# Working through a nanobody interface on a FecR C-terminal domain

The starting design is a 122-residue nanobody that sits across a helix and a neighboring strand of its target, a Bacteroidota FecR C-terminal domain-containing protein, possibly just one domain of it.

Target sequence: MPEPMALPTGQPQTLVFDHTPVVAVFKKLEAAYGIVINYDVDLLTGCELTAEFGSESLFEKLDLICRATESHYEVIDAQIVIYSKGCR

Starting nanobody: QVQLQESGGGLVQAGGSLRLSCAVSGSLSSDNTNGWYRQAPGKQREFVASIFSSGRTNYRDSVKGRFTISRDNAKNTVYLQMNSLKPEDTAVYYCNAIEITPGRTAKLKYYWGQGTQVTVSS

Co-folded model of the target and the binder:
Amino acid sequence: MPEPMALPTGQPQTLVFDHTPVVAVFKKLEAAYGIVINYDVDLLTGCELTAEFGSESLFEKLDLICRATESHYEVIDAQIVIYSKGCR
Amino acid sequence: QVQLQESGGGLVQAGGSLRLSCAVSGSLSSDNTNGWYRQAPGKQREFVASIFSSGRTNYRDSVKGRFTISRDNAKNTVYLQMNSLKPEDTAVYYCNAIEITPGRTAKLKYYWGQGTQVTVSS
């Protein structure tokens, strides 16, 4: 884990998604910010996102994605945990 | 078409306060957020604050405790109350709206204002 006790504040990073599977969106965030995101793959399979993120902080990006996927997140032990109702 | 118009910028001494307003015209879906961003000369535009329709807010760390975002749904207007202003807060301030289309193929659509200058003198 790149920062086991705390999440990075994160520099804003431009991330562009076009009909991108939400699981792949989360994987991109993990790589861009060096974080761990936990979620239920079965609930999110088939969900897609179209978005252009720019200067939003990591947490603003997470809030936007979660709102779009009827989800919310919590930070637990320096990991992001996604709680979702699914998009089906 | 959705349009956003900022107002309330100006010159203020350090330690002072300003209240920015953003009038939103046009129709947005009920799933939206409003936000404030800023850009100083020679720097990238940076996130300042956002507010969701639920009332949830996010702030840039450097403004937390000094700035407050709010929304008046009756006037379709978003505000940024800026207190304890510092010279580092000098920038053009932009409001935005993000229309959120949830579902299987979710989409975020961004709308931007033209900006209002805030200058904080020493």

Numbering is sequential along each chain, with no antibody scheme. All structures and changes in binding here are predictions, not measurements.

The nanobody's CDR3 pairs backbone to backbone with target strand residues Glu48 and Thr50. Its Ile98, Ile100, Pro102 and Leu108 cover a mostly nonpolar patch around the target's Ala51, Phe53, Leu64 and Ala68. CDR2 faces the target helix at Glu60, Asp63, Leu64 and Arg67, and Asp31 in CDR1 forms a salt bridge with that arginine. Framework residues Tyr37 and Phe47 rest against the target loop carrying Glu56.

## 1. Position 108

From what the model says, isoleucine in place of Leu108 likely has little effect on binding. This CDR3 residue keeps its backbone bond to target Thr50 and its nonpolar contacts, adding target Leu49 and Ala68. Meanwhile, the binder's hydrogen bonds from Tyr37 to target Glu56 and from Ser50 to target Glu60 disappear, perhaps offsetting the gain. The start remains the running best.

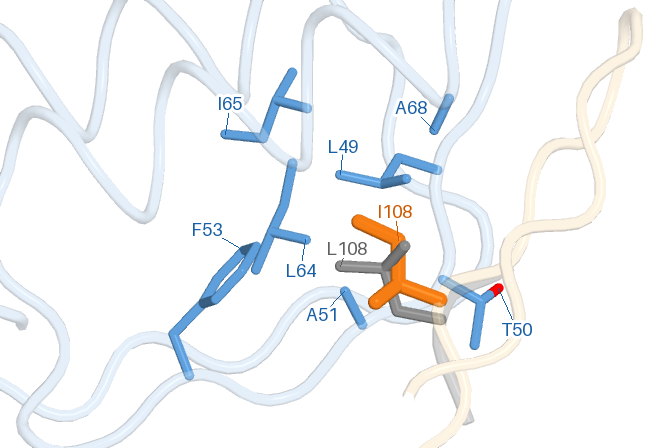
Isoleucine (orange) in place of Leu108 (gray), with target residues including Leu49, Phe53 and Leu64 in blue. Only one of the repeated predictions is pictured each time, with dashes for its possible hydrogen bonds; a bond that most other predictions lack is treated as absent in the text.

## 2. Position 105

So here's the deal with isoleucine in place of Thr105: predicted binding is about the same. Threonine at this CDR3 position only grazes target Glu48, and isoleucine only grazes Glu48 and His19. A greasy side chain probably has little to bury between these polar neighbors. It is not kept.

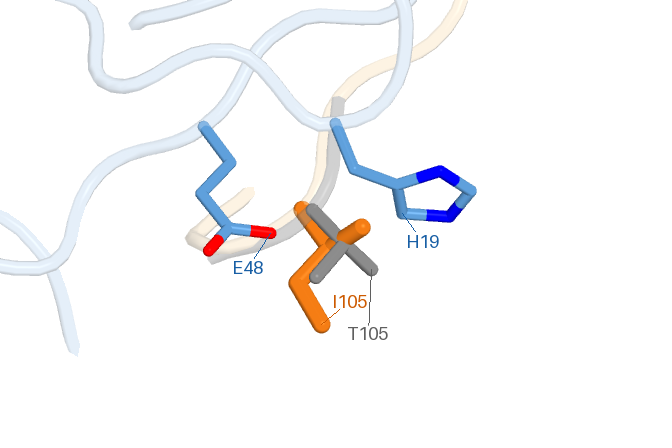
Isoleucine in place of Thr105, with target His19 and Glu48.

## 3. Positions 56, 102 and 103

Phenylalanine in place of Arg56, isoleucine in place of Pro102 and tyrosine in place of Gly103 are scored together against the running best. Predicted binding is far worse, with no reliable placement on the target. Phenylalanine cannot replace the CDR2 arginine's salt bridge to target Asp63, and proline and glycine may shape the CDR3 turn near target Ala68. Any of these could matter, and all are dropped.

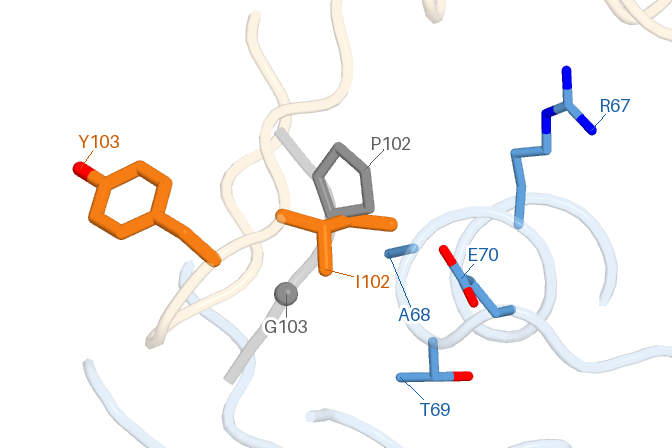
Isoleucine in place of Pro102 and tyrosine in place of Gly103, with target Arg67 through Glu70.

## 4. Positions 50, 98 and 107

What asparagine in place of Ser50, phenylalanine in place of Ile98 and serine in place of Lys107 do, basically, is sharply reduce predicted binding. The original residues contact target Glu60, Leu64 and Thr50, respectively. The model cannot settle on a complex, so crowding by the new ring is only a guess. None is kept.

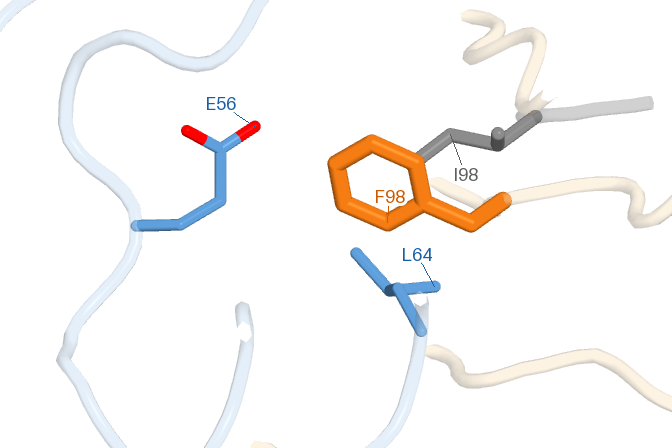
Phenylalanine in place of Ile98, with target Glu56 and Leu64.

## 5. Position 105

With histidine in place of Thr105, predicted affinity goes up. Where threonine hardly reaches target Glu48, histidine hydrogen-bonds to it, and binder Gly103 gains a backbone bond to target Ala68. A donor with enough reach plausibly suits this carboxylate, which isoleucine could not engage. This becomes the running best.

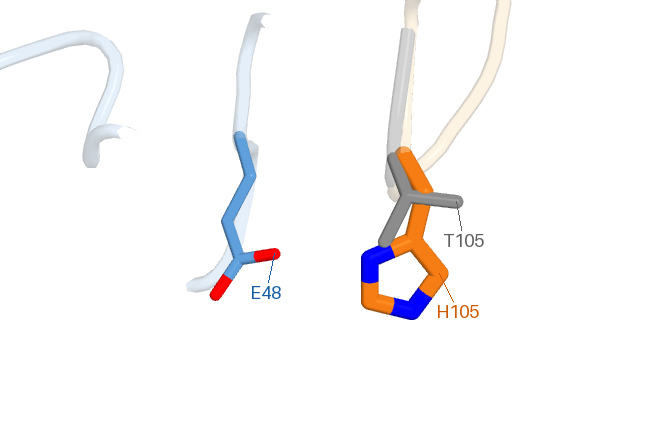
Histidine in place of Thr105, with target Glu48.

## 6. Positions 31 and 50

From what the model says, asparagine in place of Asp31 plus glutamine in place of Ser50 likely diminishes binding. Neutral asparagine gives up the salt bridge to target Arg67. Glutamine, though polar, only brushes target Glu60, losing serine's hydrogen bond. Either loss could explain the drop, and both changes are discarded.

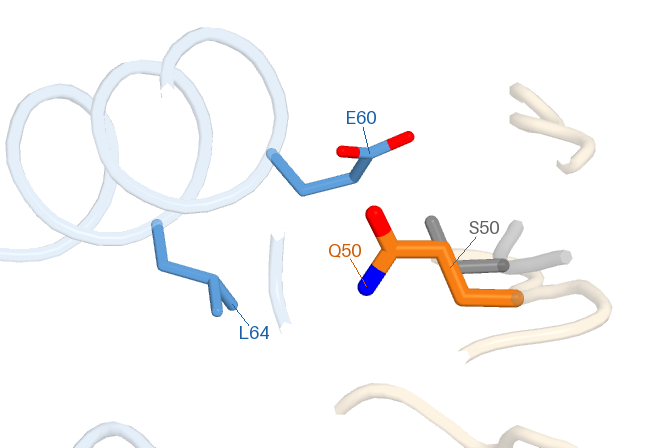
Glutamine in place of Ser50, with target Glu60 and Leu64.

## 7. Position 106

Here's the deal with threonine in place of Ala106: it is predicted to bind far worse, and no trustworthy complex emerges. The CDR3 alanine makes backbone bonds to target Glu48 and Thr50 while its methyl group sits against target Ala68. A branched side chain probably doesn't fit without disturbing that pairing. Alanine stays.

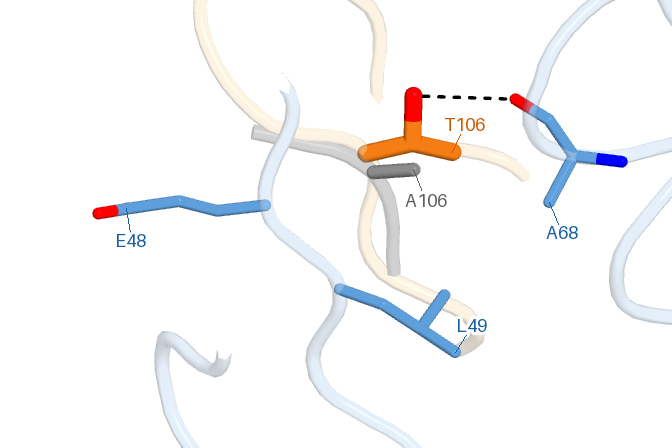
Threonine in place of Ala106, with target Glu48, Leu49 and Ala68.

## 8. Positions 31, 50 and 100

The design with tyrosine in place of Asp31, threonine in place of Ser50 and leucine in place of Ile100 is judged far worse than the running best in predicted binding. Tyrosine removes the charge facing target Arg67, while the other changes reshape residues touching target Glu60, Arg67 and Ala68. Without a dependable complex, their effects can't be separated. All are dropped.

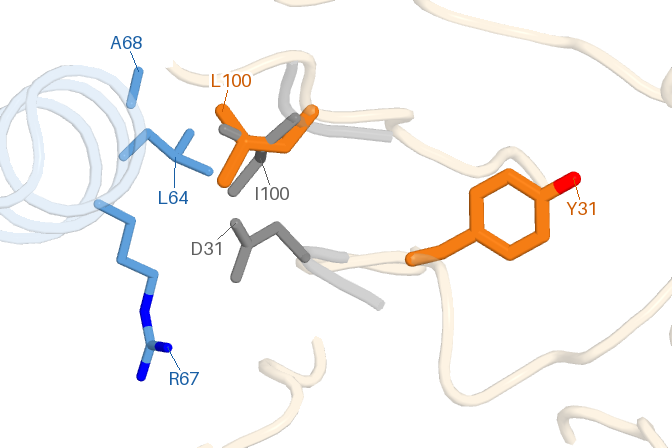
Leucine in place of Ile100 and tyrosine in place of Asp31, with target Leu64, Arg67 and Ala68.

## 9. Position 104

What threonine in place of Arg104 does, basically, is reduce predicted binding. The CDR3 backbone bond to target Glu48 survives, but the shorter side chain loses arginine's contact with target Cys87. That suggests reach or side-chain shape counts here, without showing that charge does. Arginine stays in the running best.

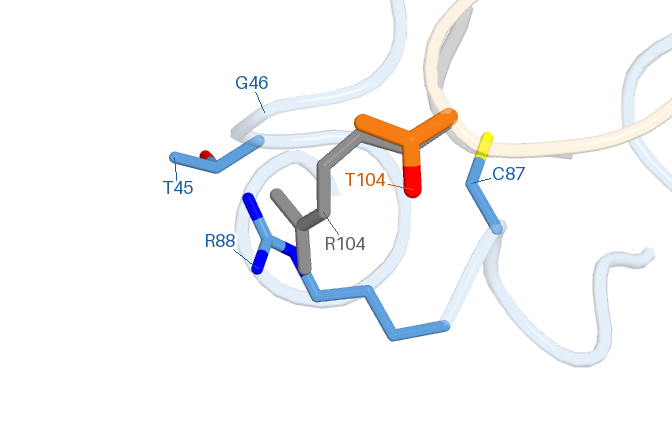
Threonine in place of Arg104, with target Gly46, Cys87 and Arg88.

## 10. Positions 29, 33 and 105

With phenylalanine in place of Ser29, alanine in place of Thr33 and aspartate in place of His105, predicted affinity stays about the same. The CDR1 positions contribute little contact before or after. Aspartate trades the hydrogen bond to target Glu48 for a nearby like charge, which looks unfavorable, so the contacts don't explain the tie. Nothing carries forward.

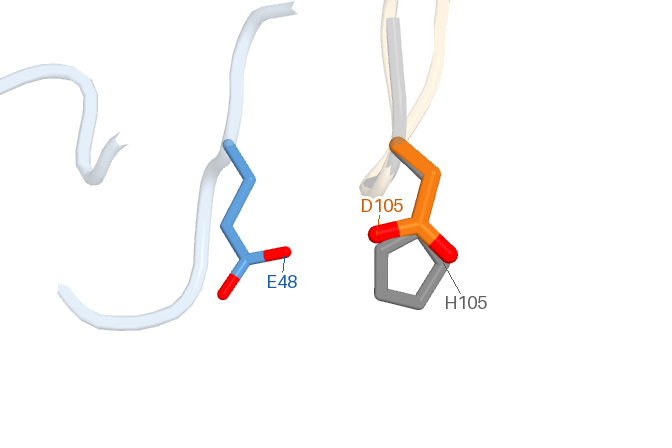
Aspartate in place of His105, with target Glu48.

## 11. Position 106

From what the model says, isoleucine in place of Ala106 likely diminishes binding greatly. As with threonine, the nanobody finds no convincing placement. A polar and a nonpolar replacement both fare badly, so bulk or branching beside target Ala68 is the likelier problem. Alanine stays again.

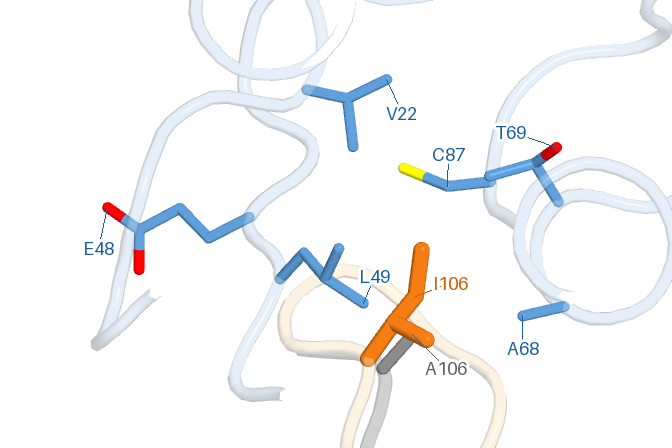
Isoleucine in place of Ala106, with target residues including Glu48, Leu49 and Ala68.

## 12. Positions 54 and 107

So here's the deal with threonine in place of both Ser54 and Lys107: the pair is predicted to bind better. CDR2 position 54 still only skims target Arg67, CDR3 position 107 still rests on target Thr50, and binder Gly103 loses its backbone bond. Those contacts don't explain the gain. Threonine favors strand conformations and might steady the CDR3 pairing, but neither change is tested alone. Both join the running best.

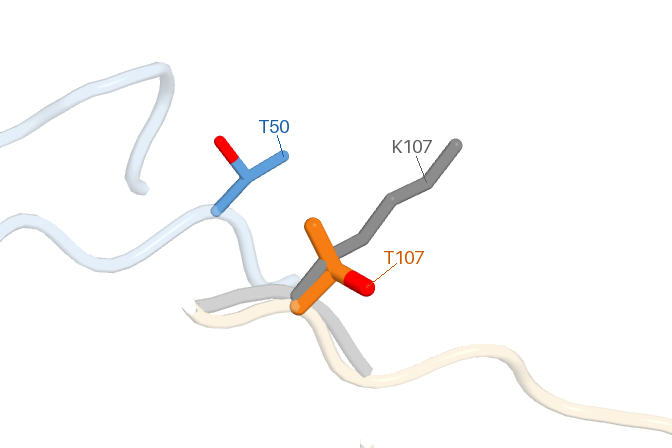
Threonine in place of Lys107, with target Thr50.

## 13. Positions 31, 58 and 108

Glutamate in place of Asp31, leucine in place of Asn58 and phenylalanine in place of Leu108 are scored together, and predicted binding is worse. Glutamate preserves the salt bridge to target Arg67. Leucine cannot make the CDR2 asparagine's hydrogen bonds to target Glu60 and Asp63. Phenylalanine touches more of the nonpolar patch but loses the backbone bond to target Thr50. The lost bonds may outweigh the added packing, and the set is dropped.

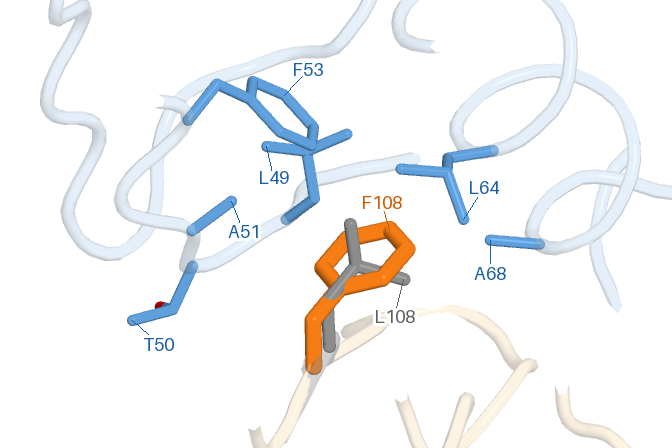
Phenylalanine in place of Leu108, with target residues including Thr50, Phe53 and Leu64.

## 14. Positions 53, 100 and 108

What glycine in place of Ser53, methionine in place of Ile100 and isoleucine in place of Leu108 do is greatly reduce predicted binding. Methionine shifts from target Ala68 toward Leu64, and binder Phe52 loses contact with target Glu60 and Leu64. Position 53 hardly touches the target either way, though glycine could loosen CDR2. Isoleucine at 108 was neutral alone earlier, so suspicion falls on the other changes or the combination. None is kept.

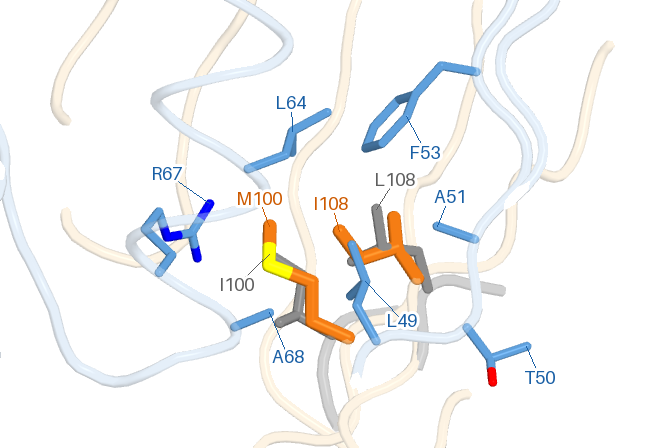
Isoleucine in place of Leu108 and methionine in place of Ile100, with target residues including Leu64, Arg67 and Ala68.

## 15. Positions 32 and 52

With tyrosine in place of both Asn32 and Phe52, predicted affinity goes down. CDR1 position 32 makes no lasting target contact either way. Phe52 lies across target Glu60, Asp63, Leu64 and Arg67, whereas tyrosine retains only Arg67. Its hydroxyl may keep the ring from seating against the helix. The pair is discarded.

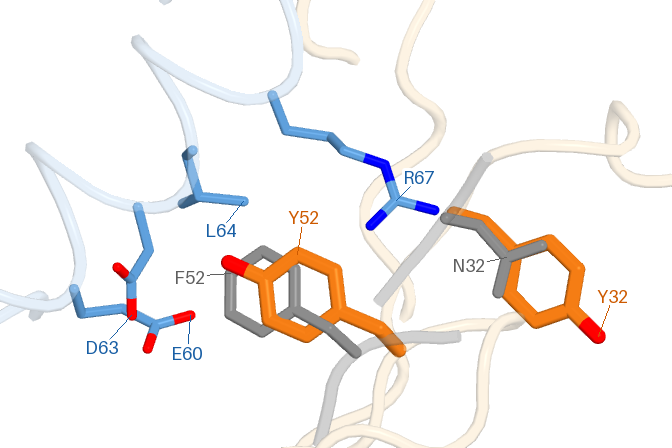
Tyrosine in place of Phe52 and Asn32, with target Glu60, Asp63, Leu64 and Arg67.

## 16. Positions 105 and 107

From what the model says, aspartate in place of His105 plus lysine in place of Thr107 likely diminishes binding. Aspartate again puts negative charge beside target Glu48, and lysine only grazes target Thr50 and His19. Since aspartate was tolerated in design 10, charge repulsion may not be the whole story. Histidine and threonine stay.

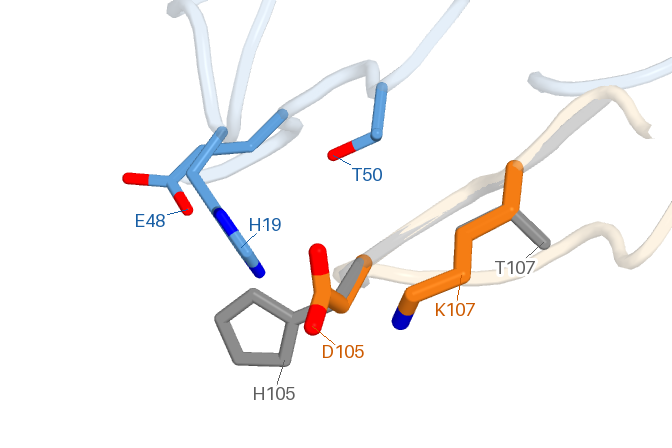
Aspartate in place of His105 and lysine in place of Thr107, with target His19, Glu48 and Thr50.

## 17. Positions 50, 52 and 107

Here's the deal with tyrosine in place of Ser50, serine in place of Phe52 and serine in place of Thr107: predicted binding is worse. Position 107 keeps its contact with target Thr50. Tyrosine leans on target Glu60 and Asp63, but the hydrogen bonds from binder positions 50 and 58 vanish, and serine at 52 scarcely reaches the helix. Moving the ring apparently doesn't recover the original fit. All are dropped.

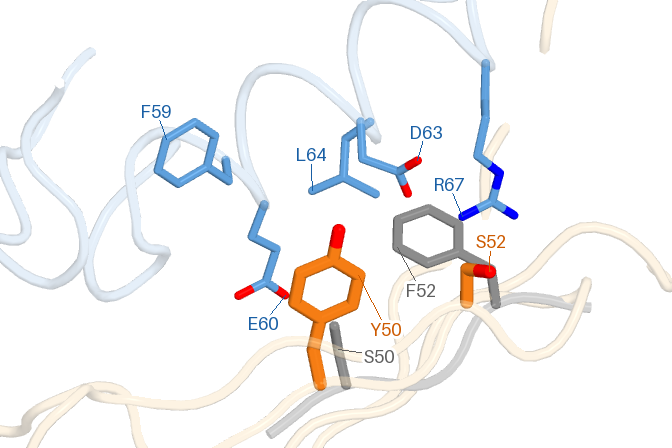
Serine in place of Phe52 and tyrosine in place of Ser50, with target residues including Glu60, Asp63 and Arg67.

## 18. Positions 32, 33 and 104

The design with tyrosine in place of Asn32, arginine in place of Thr33 and leucine in place of Arg104 is judged better than the running best in predicted binding. Where threonine just brushed target Leu64, Arg33 lies against it and forms a salt bridge with target Glu60. Tyr32 makes no stable target contact, and Leu104 keeps the backbone bond to target Glu48. Binder Leu108 loses contact with target Leu64. The salt bridge is an appealing explanation, though no design isolates it. All three carry forward.

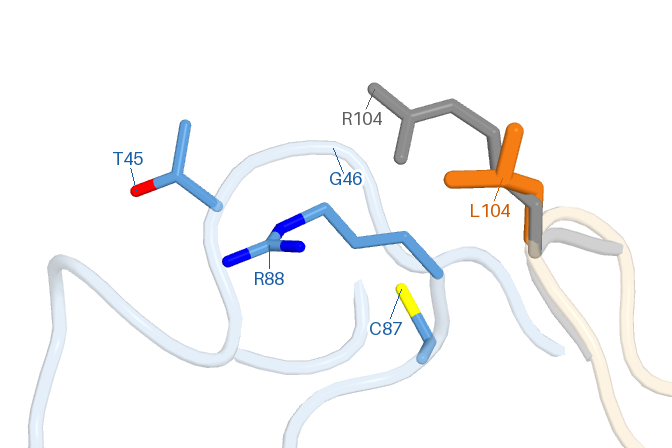
Leucine in place of Arg104, with target Gly46, Cys87 and Arg88.

## What this target wants

Design 18 is the overall best, with a confidently modelled interface and far better predicted binding than the start. It carries Tyr32, Arg33, Thr54, Leu104, His105 and Thr107.

Final nanobody: QVQLQESGGGLVQAGGSLRLSCAVSGSLSSDYRNGWYRQAPGKQREFVASIFSTGRTNYRDSVKGRFTISRDNAKNTVYLQMNSLKPEDTAVYYCNAIEITPGLHATLKYYWGQGTQVTVSS

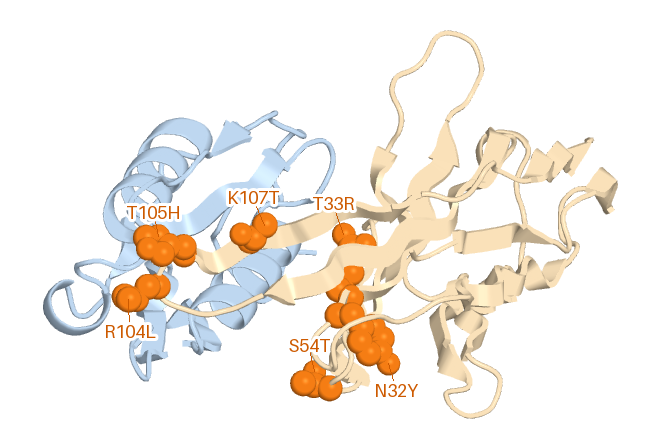
The whole final complex, with the target pale blue, the binder pale orange and the changed side chains as orange spheres.

Along the target strand, the predictions favor CDR3 backbone pairing with Glu48 and Thr50 through binder positions 104, 106 and 108. Keep a small alanine at 106 and a donor such as histidine at 105. Threonine at 107 belongs to a favored pair. Position 104 accepts arginine or, in combination, leucine, while threonine is disfavored.

Over the target's nonpolar patch, they favor the aliphatic binder residues Ile98, Ile100, Pro102 and leucine or isoleucine at 108. On the helix, they favor binder Phe52 lying across the surface, surrounded by complementary polar groups: Asp31 for target Arg67, Arg56 and Asn58 for target Asp63, and Arg33, Ser50 and Asn58 for target Glu60. Binder Tyr37 and Phe47 cover the target's Glu56 loop.

The clearest thing to avoid is a larger, branched residue at binder position 106. Designs replacing Ser50 or Phe52, or removing the charge at 31 or 56, also fare worse in the predictions, though always alongside other changes. Be wary of extra packing that costs existing hydrogen bonds.